Interviewer: The target is YedF, a sulfurtransferase-like selenium metabolism protein from Heliobacteriaceae.

Target sequence: MSKETGAAAGTESPVMEEGLVGLSTTFAVQENALLLMTADRLGRGDDDLGRVLVKSFLYTLSQADMIPKTVIFLNSGVKLACEGSETLQSLLALQERGAEILSCGTCLDFFRLKDKLVAGKVSNMYAIVDMLNRSSHVVTL

Starting minibinder: GYEEEIDRRAEEYASKMSPRDAREFRAFLAPFVELYKELWREGGLSEKEKRSMYENLMNEMEYFAEKRAQ

A model of the two together, with the target as the first chain:
Amino acid sequence: MSKETGAAAGTESPVMEEGLVGLSTTFAVQENALLLMTADRLGRGDDDLGRVLVKSFLYTLSQADMIPKTVIFLNSGVKLACEGSETLQSLLALQERGAEILSCGTCLDFFRLKDKLVAGKVSNMYAIVDMLNRSSHVVTL
Amino acid sequence: GYEEEIDRRAEEYASKMSPRDAREFRAFLAPFVELYKELWREGGLSEKEKRSMYENLMNEMEYFAEKRAQ
């Protein structure tokens, strides 16, 4: 409700604006966009290439003008949010810009990474399906 | 152990639901319970890991129940 406007990023506008004209970091998050990532690599084919591509993708996304409201990790994708991942700085940057980062709890348990999660929070299958059903724009990678 | 406790807790939740919700709850949970029981039976898990898995299943049950209760 409280709206803060200002020229560009130099005006320290809070991320509380909704539907208003202005140059605010609030409008850098696309409210209806959900990114679902199901593997620790981008694409099928060569795994080494896919690991390079997923790093490039997340870095590029973290620098984009518009970012998704929610990023969900499933299966081996949960590794991207855990200790040792080269994608952590990109994910933390997305989180700082207002994206919600969620990882499947069962997947973390399977890979024995539950205590290694760094970016985002643990979520569950019912919640994930609910969010998928409520989103009008879902990208699955 | 955790296998018996999960079955007991699942029935506790189901007993508080309508017949339709209980049926859907059991169907929703079954594959997760099956997976965790297999992991517990394989061995090699620390007590902390077993408890984390148990707690994850409990969270799944609770979230389902909360959403159905509104």

All structures, and all effects of a change on binding, are computed rather than measured.

The first trial puts leucine in place of the binder's Glu49 and glutamine in place of Phe64. What happens?

Designer: Both sit on helix 3, where Glu49 forms a salt bridge with target Arg112 and Phe64 rests against target Tyr126. The pair ranks far worse. No reliable bound arrangement emerges, and this trial alone cannot apportion the blame.

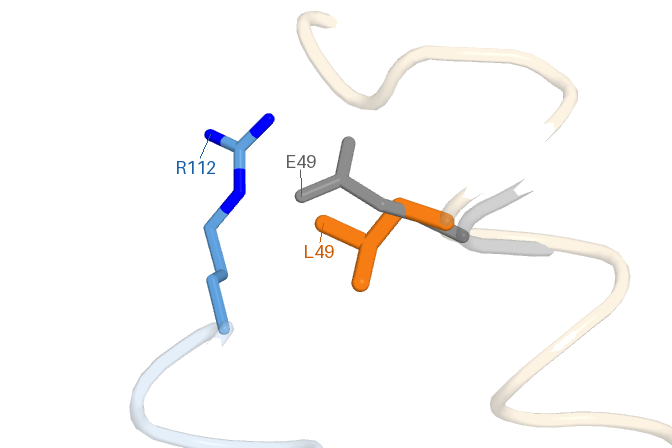
Leucine in place of Glu49 near target Arg112, overlaid on the earlier design's pose, with the old side chain gray, the new one orange and target residues blue. Only one of the repeated predictions is pictured each time, with dashes for its possible hydrogen bonds; the text goes by what most predictions agree on, which may be fewer bonds.

Interviewer: What about glutamine in place of Phe64 by itself?

Designer: Changing only that partner of target Tyr126 also sends computed binding far down. The binder again cannot be placed with confidence. A flexible polar amide is probably a poor stand-in for a hydrophobic surface against the tyrosine ring.

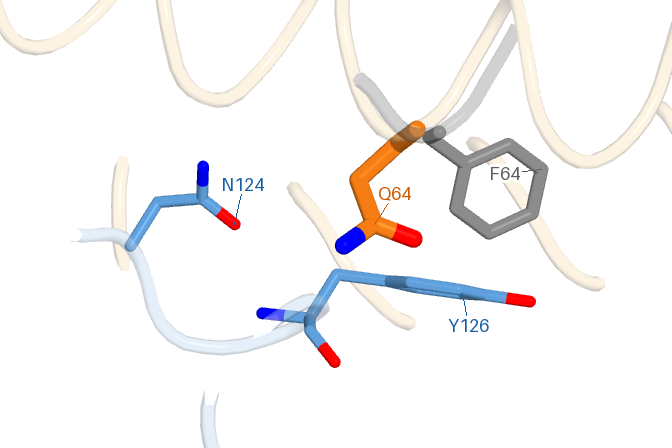
Glutamine in place of Phe64, overlaid on the earlier design's pose, with target Asn124 and Tyr126.

Interviewer: And aspartate in place of Leu45, in the binder's loop?

Designer: Leu45 lies against target Arg112. The substitution ranks worse. Asp45 and binder Glu42 both form salt bridges with that arginine, but binder Glu49 loses its bridge and Gly44 its backbone hydrogen bond to it. The bond from binder Asn56 to target Thr106 also goes. The new charge seems to displace a more useful network.

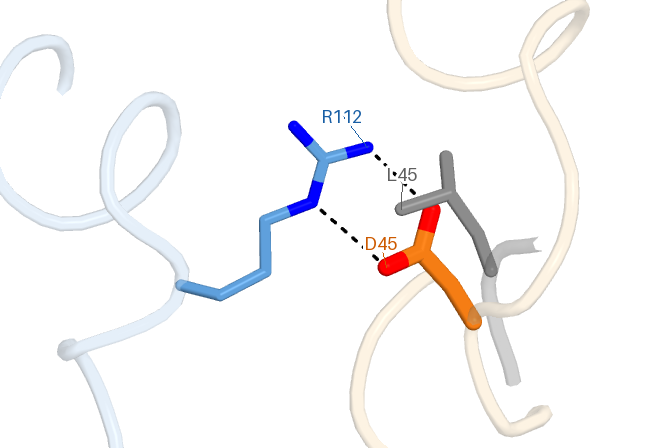
Aspartate in place of Leu45, with target Arg112.

Interviewer: How do arginine in place of Leu39 and serine in place of Asn56 fare?

Designer: Leu39, on helix 2, contacts target Phe110, while Asn56, on helix 3, sits against target Gly105 and hydrogen-bonds to Thr106. Together the substitutions are predicted to be strongly deleterious. There is no dependable model of the complex to explain why. The starting design remains the parent sequence.

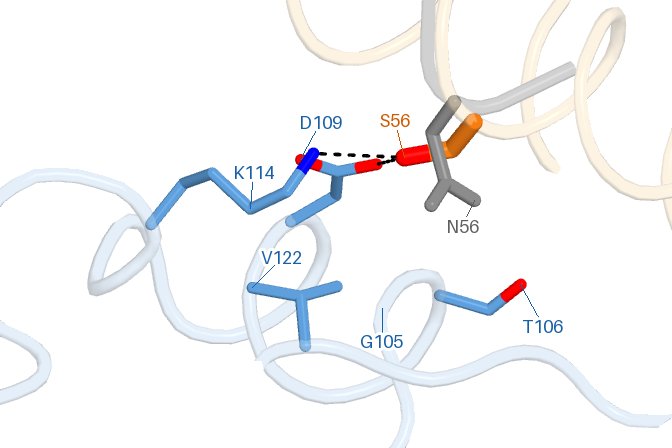
Serine in place of Asn56, with target Gly105, Thr106, Asp109, Lys114 and Val122.

Interviewer: Suppose helix 3 takes glutamate in place of Ser52 and asparagine in place of Glu60.

Designer: Ser52 hydrogen-bonds to target Asp109 and Lys114; Glu60 touches target Asn124 and bonds to the backbone of Met125. This variant ranks better and becomes the parent sequence. Glu52 lies against Lys114 but close to the like charges of target Asp109 and Asp115, and Asn60 only grazes target Thr106 and Asn124. These contacts do not explain the gain.

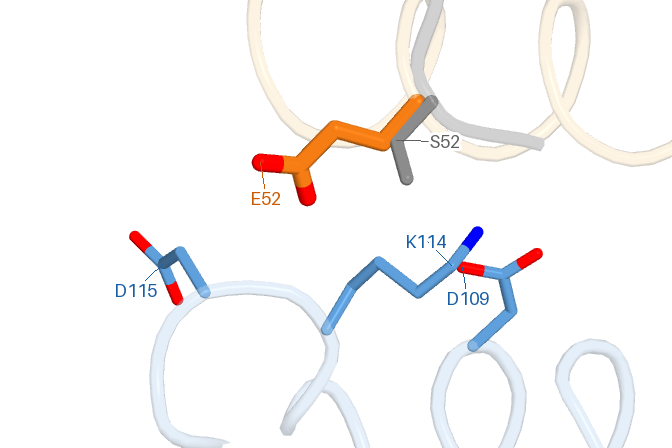
Glutamate in place of Ser52, with target Asp109, Lys114 and Asp115.

Interviewer: What follows from serine back in place of Glu52, with histidine in place of Arg68?

Designer: Glu52 touches target Lys114, and Arg68, near the end of helix 3, hydrogen-bonds to target Tyr126. Computed binding drops sharply, so neither substitution is kept. The predicted placement is too uncertain to interpret, and either change could be responsible.

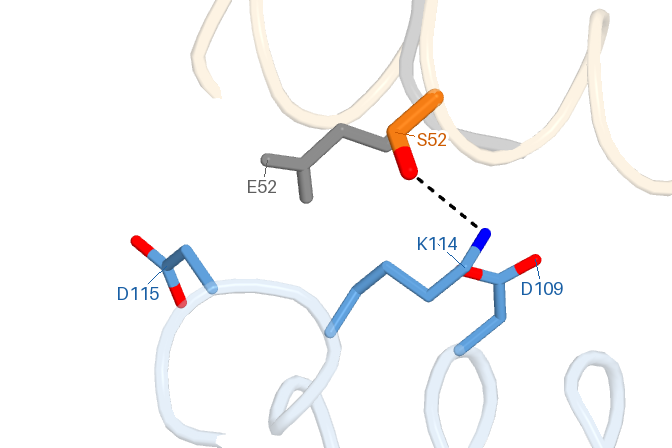
Serine in place of Glu52, with target Asp109, Lys114 and Asp115.

Interviewer: What does aspartate in place of Phe32 do?

Designer: Phe32 reaches from helix 2 to target Thr106 and Met125. The substitution is predicted to stabilize the complex and joins the parent sequence. Asp32 stays against Thr106 and adds a hydrogen bond to it, so a small acceptor may suit the threonine better than a bulky ring. Elsewhere, binder Glu49 gains packing against target Arg112, while binder Leu39 loses its packing with target Phe110 and binder Asn56 its bond to Thr106.

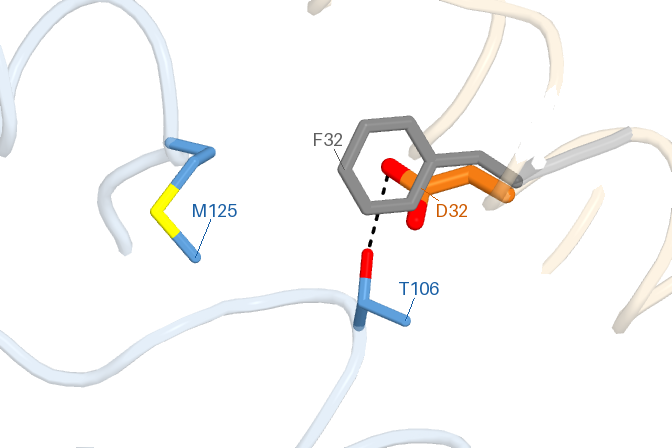
Aspartate in place of Phe32, with target Thr106 and Met125.

Interviewer: And lysine in place of Tyr36, with tryptophan in place of Gly44?

Designer: Tyr36, on helix 2, covers target Thr106 and Asp109 and hydrogen-bonds to the latter. In the loop, the backbone of Gly44 bonds to target Arg112. The variant is far inferior by the score and has no trustworthy pose. Losing the ring or crowding the loop could each account for that.

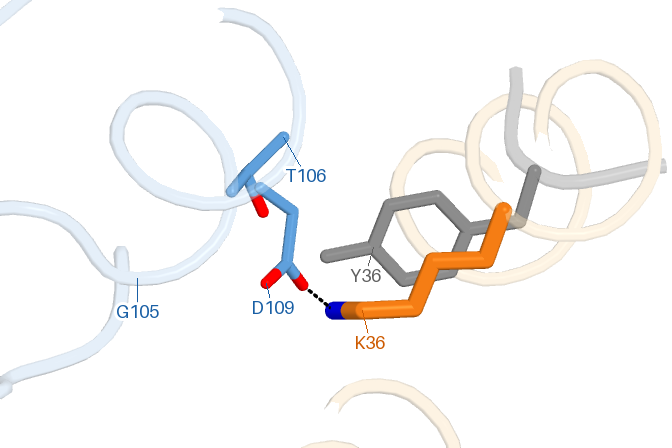
Lysine in place of Tyr36, with target Gly105, Thr106 and Asp109.

Interviewer: How about arginine in place of both Asn60 and Lys67?

Designer: In the parent sequence, these helix 3 residues contact target Asn124 and Tyr126, respectively. The pair is predicted to destabilize the complex greatly. Added bulk, or the new positive charge at position 60, may be at fault, but the modelled complex is too uncertain to tell.

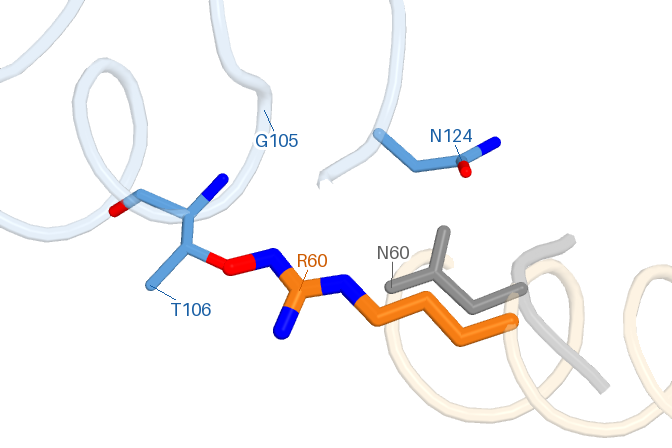
Arginine in place of Asn60, with target Gly105, Thr106 and Asn124.

Interviewer: What comes of glutamine in place of Leu39 and phenylalanine in place of Tyr63?

Designer: Leu39 now only brushes target Phe110, and Tyr63, on helix 3, lies against target Tyr126 and Ala127. This trial ranks far worse. Both new residues keep those same contacts, so the interface offers no explanation, and the lost hydroxyl cannot be separated from the more polar position 39.

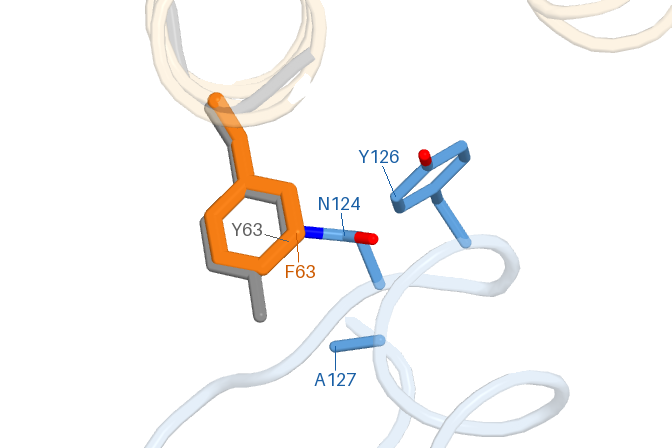
Phenylalanine in place of Tyr63, with target Asn124, Tyr126 and Ala127.

Interviewer: What if glutamate returns in place of Asn60?

Designer: Asn60 rests on target Asn124. The reversal is predicted to be neutral, and the parent sequence keeps asparagine. Glu60 retains that contact, and both it and binder Asn56 gain hydrogen bonds to target Thr106, with no evident benefit. This suggests that the earlier gain from changing positions 52 and 60 owed more to Glu52, although position 32 has changed since.

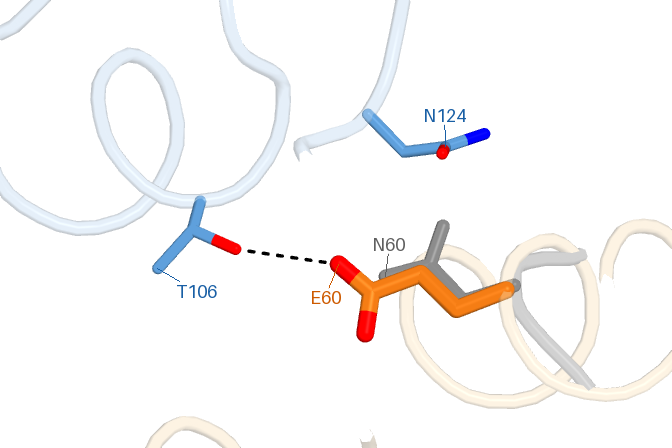
Glutamate in place of Asn60, with target Thr106 and Asn124.

Interviewer: And valine in place of Leu45, with serine in place of Glu49?

Designer: Both old residues press against target Arg112, and Glu49 also forms a salt bridge with it. Computed binding stays about level, and the parent sequence stands. The shorter side chains scarcely reach the arginine, but binder Met53 now meets it and binder Leu39 settles back against target Phe110, which may compensate.

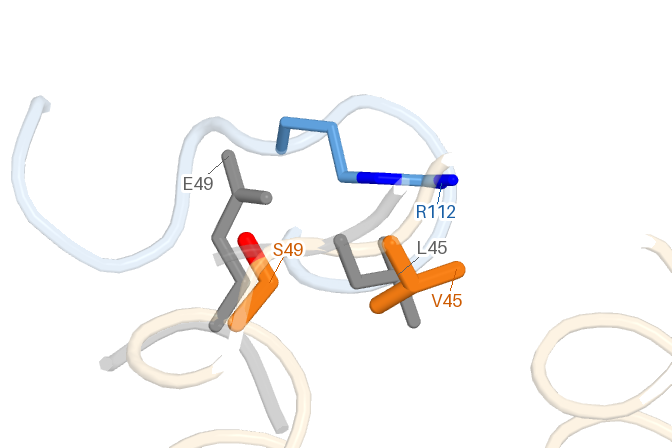
Serine in place of Glu49 and valine in place of Leu45, with target Arg112.

Interviewer: How do asparagine in place of Glu52 and isoleucine in place of Arg68 fare?

Designer: Glu52 touches target Lys114 while sitting near Asp109 and Asp115, and Arg68 bonds to target Tyr126. The pair is predicted to be beneficial, and both enter the parent sequence. Asn52 keeps the lysine contact and hydrogen-bonds to Asp115, while Ile68 has no persistent contact with the target. Trading charge repulsion for a hydrogen bond is a plausible reason, though neither substitution is tested alone.

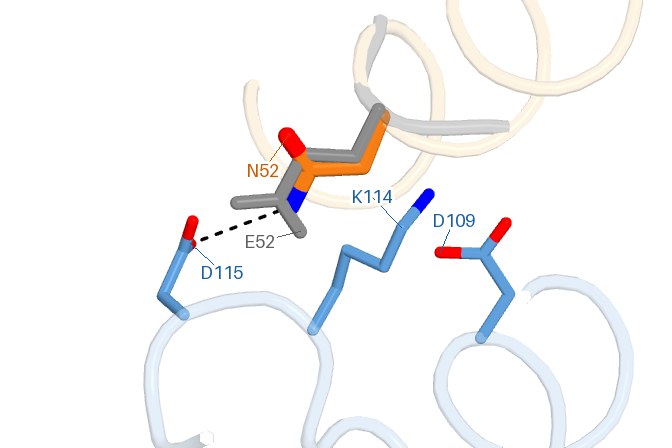
Asparagine in place of Glu52, with target Asp109, Lys114 and Asp115.

Interviewer: What about arginine in place of Lys48 and leucine in place of Asn52?

Designer: Both helix 3 residues engage target Asp115, Lys48 through a salt bridge and Asn52 through a hydrogen bond. Computed binding goes down. Arg48 preserves the bridge, whereas Leu52 touches target Lys114 and Asp115 without that hydrogen bond, and binder Glu49 loses packing against target Arg112. A nonpolar side chain may fit poorly among these charges, but Arg48 could contribute too.

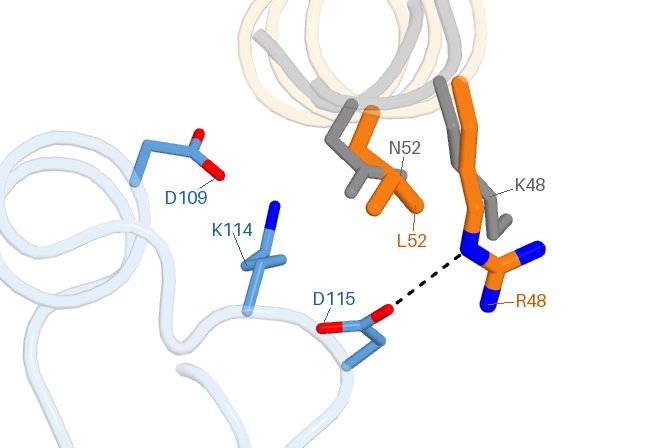
Leucine in place of Asn52 and arginine in place of Lys48, with target Asp109, Lys114 and Asp115.

Interviewer: Suppose histidine goes in place of Phe28 and serine in place of Leu45.

Designer: Phe28, on helix 2, contacts target Asn124 and Tyr126, and Leu45 lies along target Arg112. The result is far inferior by the score. His28 keeps only Tyr126, and Ser45 hydrogen-bonds to Arg112. Binder Leu39 regains target Phe110, but binder Asn56 loses the bond it makes to target Lys114 in the parent sequence. Reduced hydrophobic packing at either substituted position may be the cost.

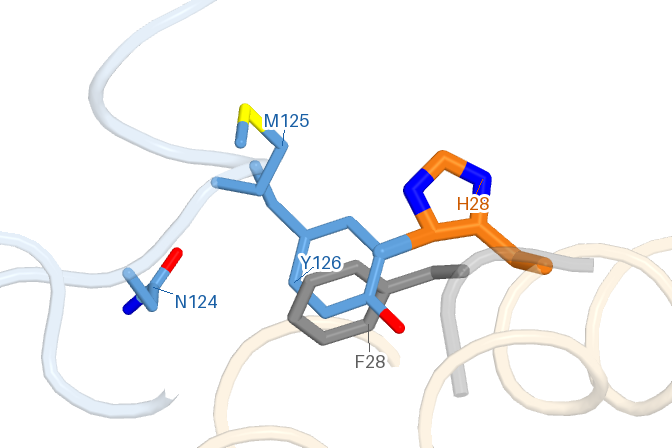
Histidine in place of Phe28, with target Asn124, Met125 and Tyr126.

Interviewer: What does tyrosine in place of Phe64 do?

Designer: Phe64 still rests against target Tyr126. Adding the hydroxyl ranks worse. Tyr64 keeps the contact, but binder Phe28 no longer packs against target Asn124. The extra polar group may disturb how the neighboring rings fit together.

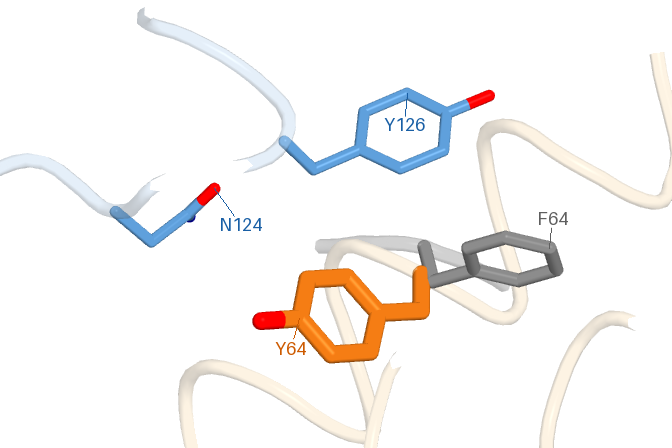
Tyrosine in place of Phe64, with target Asn124 and Tyr126.

Interviewer: And serine in place of Asn56, this time alone?

Designer: Asn56 sits against target Gly105 and hydrogen-bonds to Lys114. The substitution is predicted to be strongly deleterious. Ser56 bonds to both target Asp109 and Lys114, yet it loses the Gly105 contact, and binder Phe28 loses target Asn124. Filling the space over the glycine probably matters more than adding a hydrogen bond.

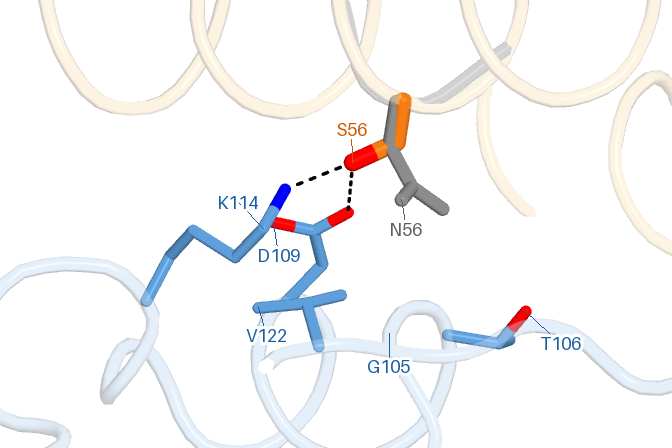
Serine in place of Asn56, with target Gly105, Thr106, Asp109, Lys114 and Val122.

Interviewer: How about leucine in place of Phe64?

Designer: That swaps the ring beside target Tyr126 for a branched hydrocarbon, and it is predicted to destabilize the complex. Leu64 still touches Tyr126, but its neighbors rearrange. Binder Phe28 trades its packing against target Asn124 and Tyr126 for a backbone bond to Tyr126. Binder Asp32 switches its bond from target Thr106 to that tyrosine, which binder Asn60 now touches too. Phenylalanine's shape may keep this cluster organized.

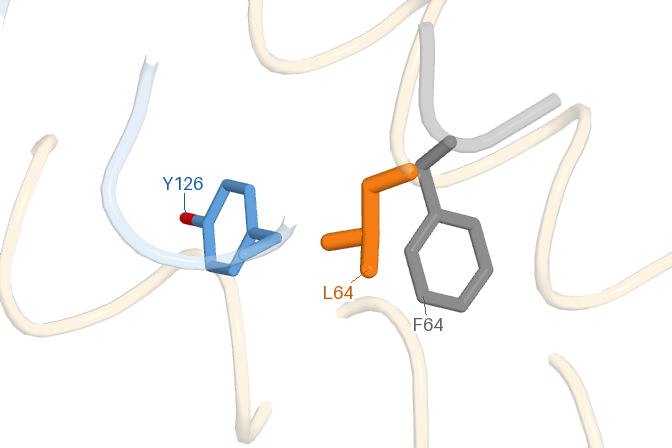
Leucine in place of Phe64, with target Tyr126.

Interviewer: What happens with leucine in place of Phe28 and valine in place of Leu35?

Designer: From helix 2, Phe28 meets target Asn124 and Tyr126, and Leu35 meets target Phe110. The pair ranks worse. Leu28 retains only Tyr126, while Val35 contacts target Thr106 instead of Phe110. Binder Leu39 picks up Phe110, and binder Asp32 loses its packing against Thr106. The smaller side chains may fill the interface less well, though their separate effects are unknown.

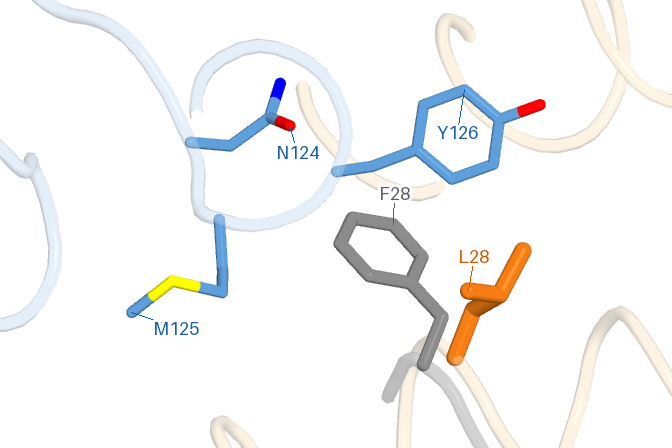
Leucine in place of Phe28, with target Asn124, Met125 and Tyr126.

Interviewer: Which design is best overall?

Designer: The one with aspartate in place of Phe32, asparagine in place of both Ser52 and Glu60, and isoleucine in place of Arg68. It ranks far better than the starting design, and its interface is predicted with confidence.

Final sequence: GYEEEIDRRAEEYASKMSPRDAREFRAFLAPDVELYKELWREGGLSEKEKRNMYENLMNNMEYFAEKIAQ

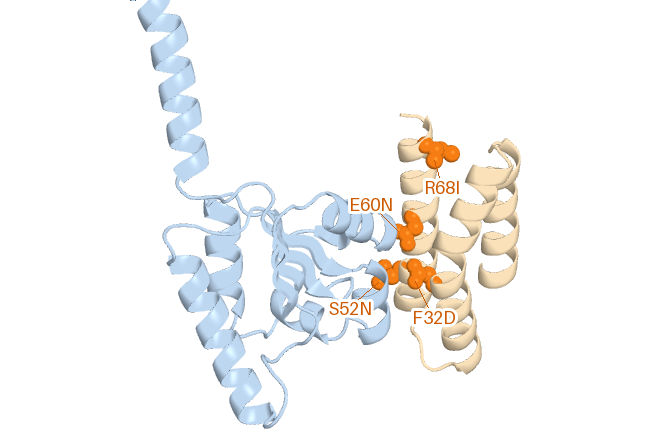
The whole final complex, with the target pale blue, the binder pale orange and the side chains that differ from the start as orange spheres.

Interviewer: So what does this target want from a binder?

Designer: The predictions favor aromatic packing around target Tyr126, supplied by binder Phe28, Tyr63 and Phe64, with Lys67 alongside. The evidence is clearest at position 64, where phenylalanine outranks tyrosine, leucine and especially glutamine. Positions 28, 63 and 67 change only in pairs, so their roles are less certain.

Around target Gly105, Thr106 and Asp109, they favor polar side chains that also fit closely: aspartate over phenylalanine at binder position 32, and asparagine over serine at 56. Binder Tyr36 serves this patch too, and Leu35 covers target Phe110. Near target Lys114 and Asp115, the best design pairs a positive residue at binder position 48 with a neutral amide at 52. It holds target Arg112 with the binder's Gly44 backbone, Leu45 and Glu49, although valine and serine together are tolerated at the latter two. Position 60 accepts asparagine or glutamate, and position 68 need not touch the target.

The predictions argue against aspartate at 45, against shortening Asn56 to serine and against replacing Phe64. More broadly, they caution against trading established packing for an extra hydrogen bond or salt bridge, since several variants gain one and still rank worse.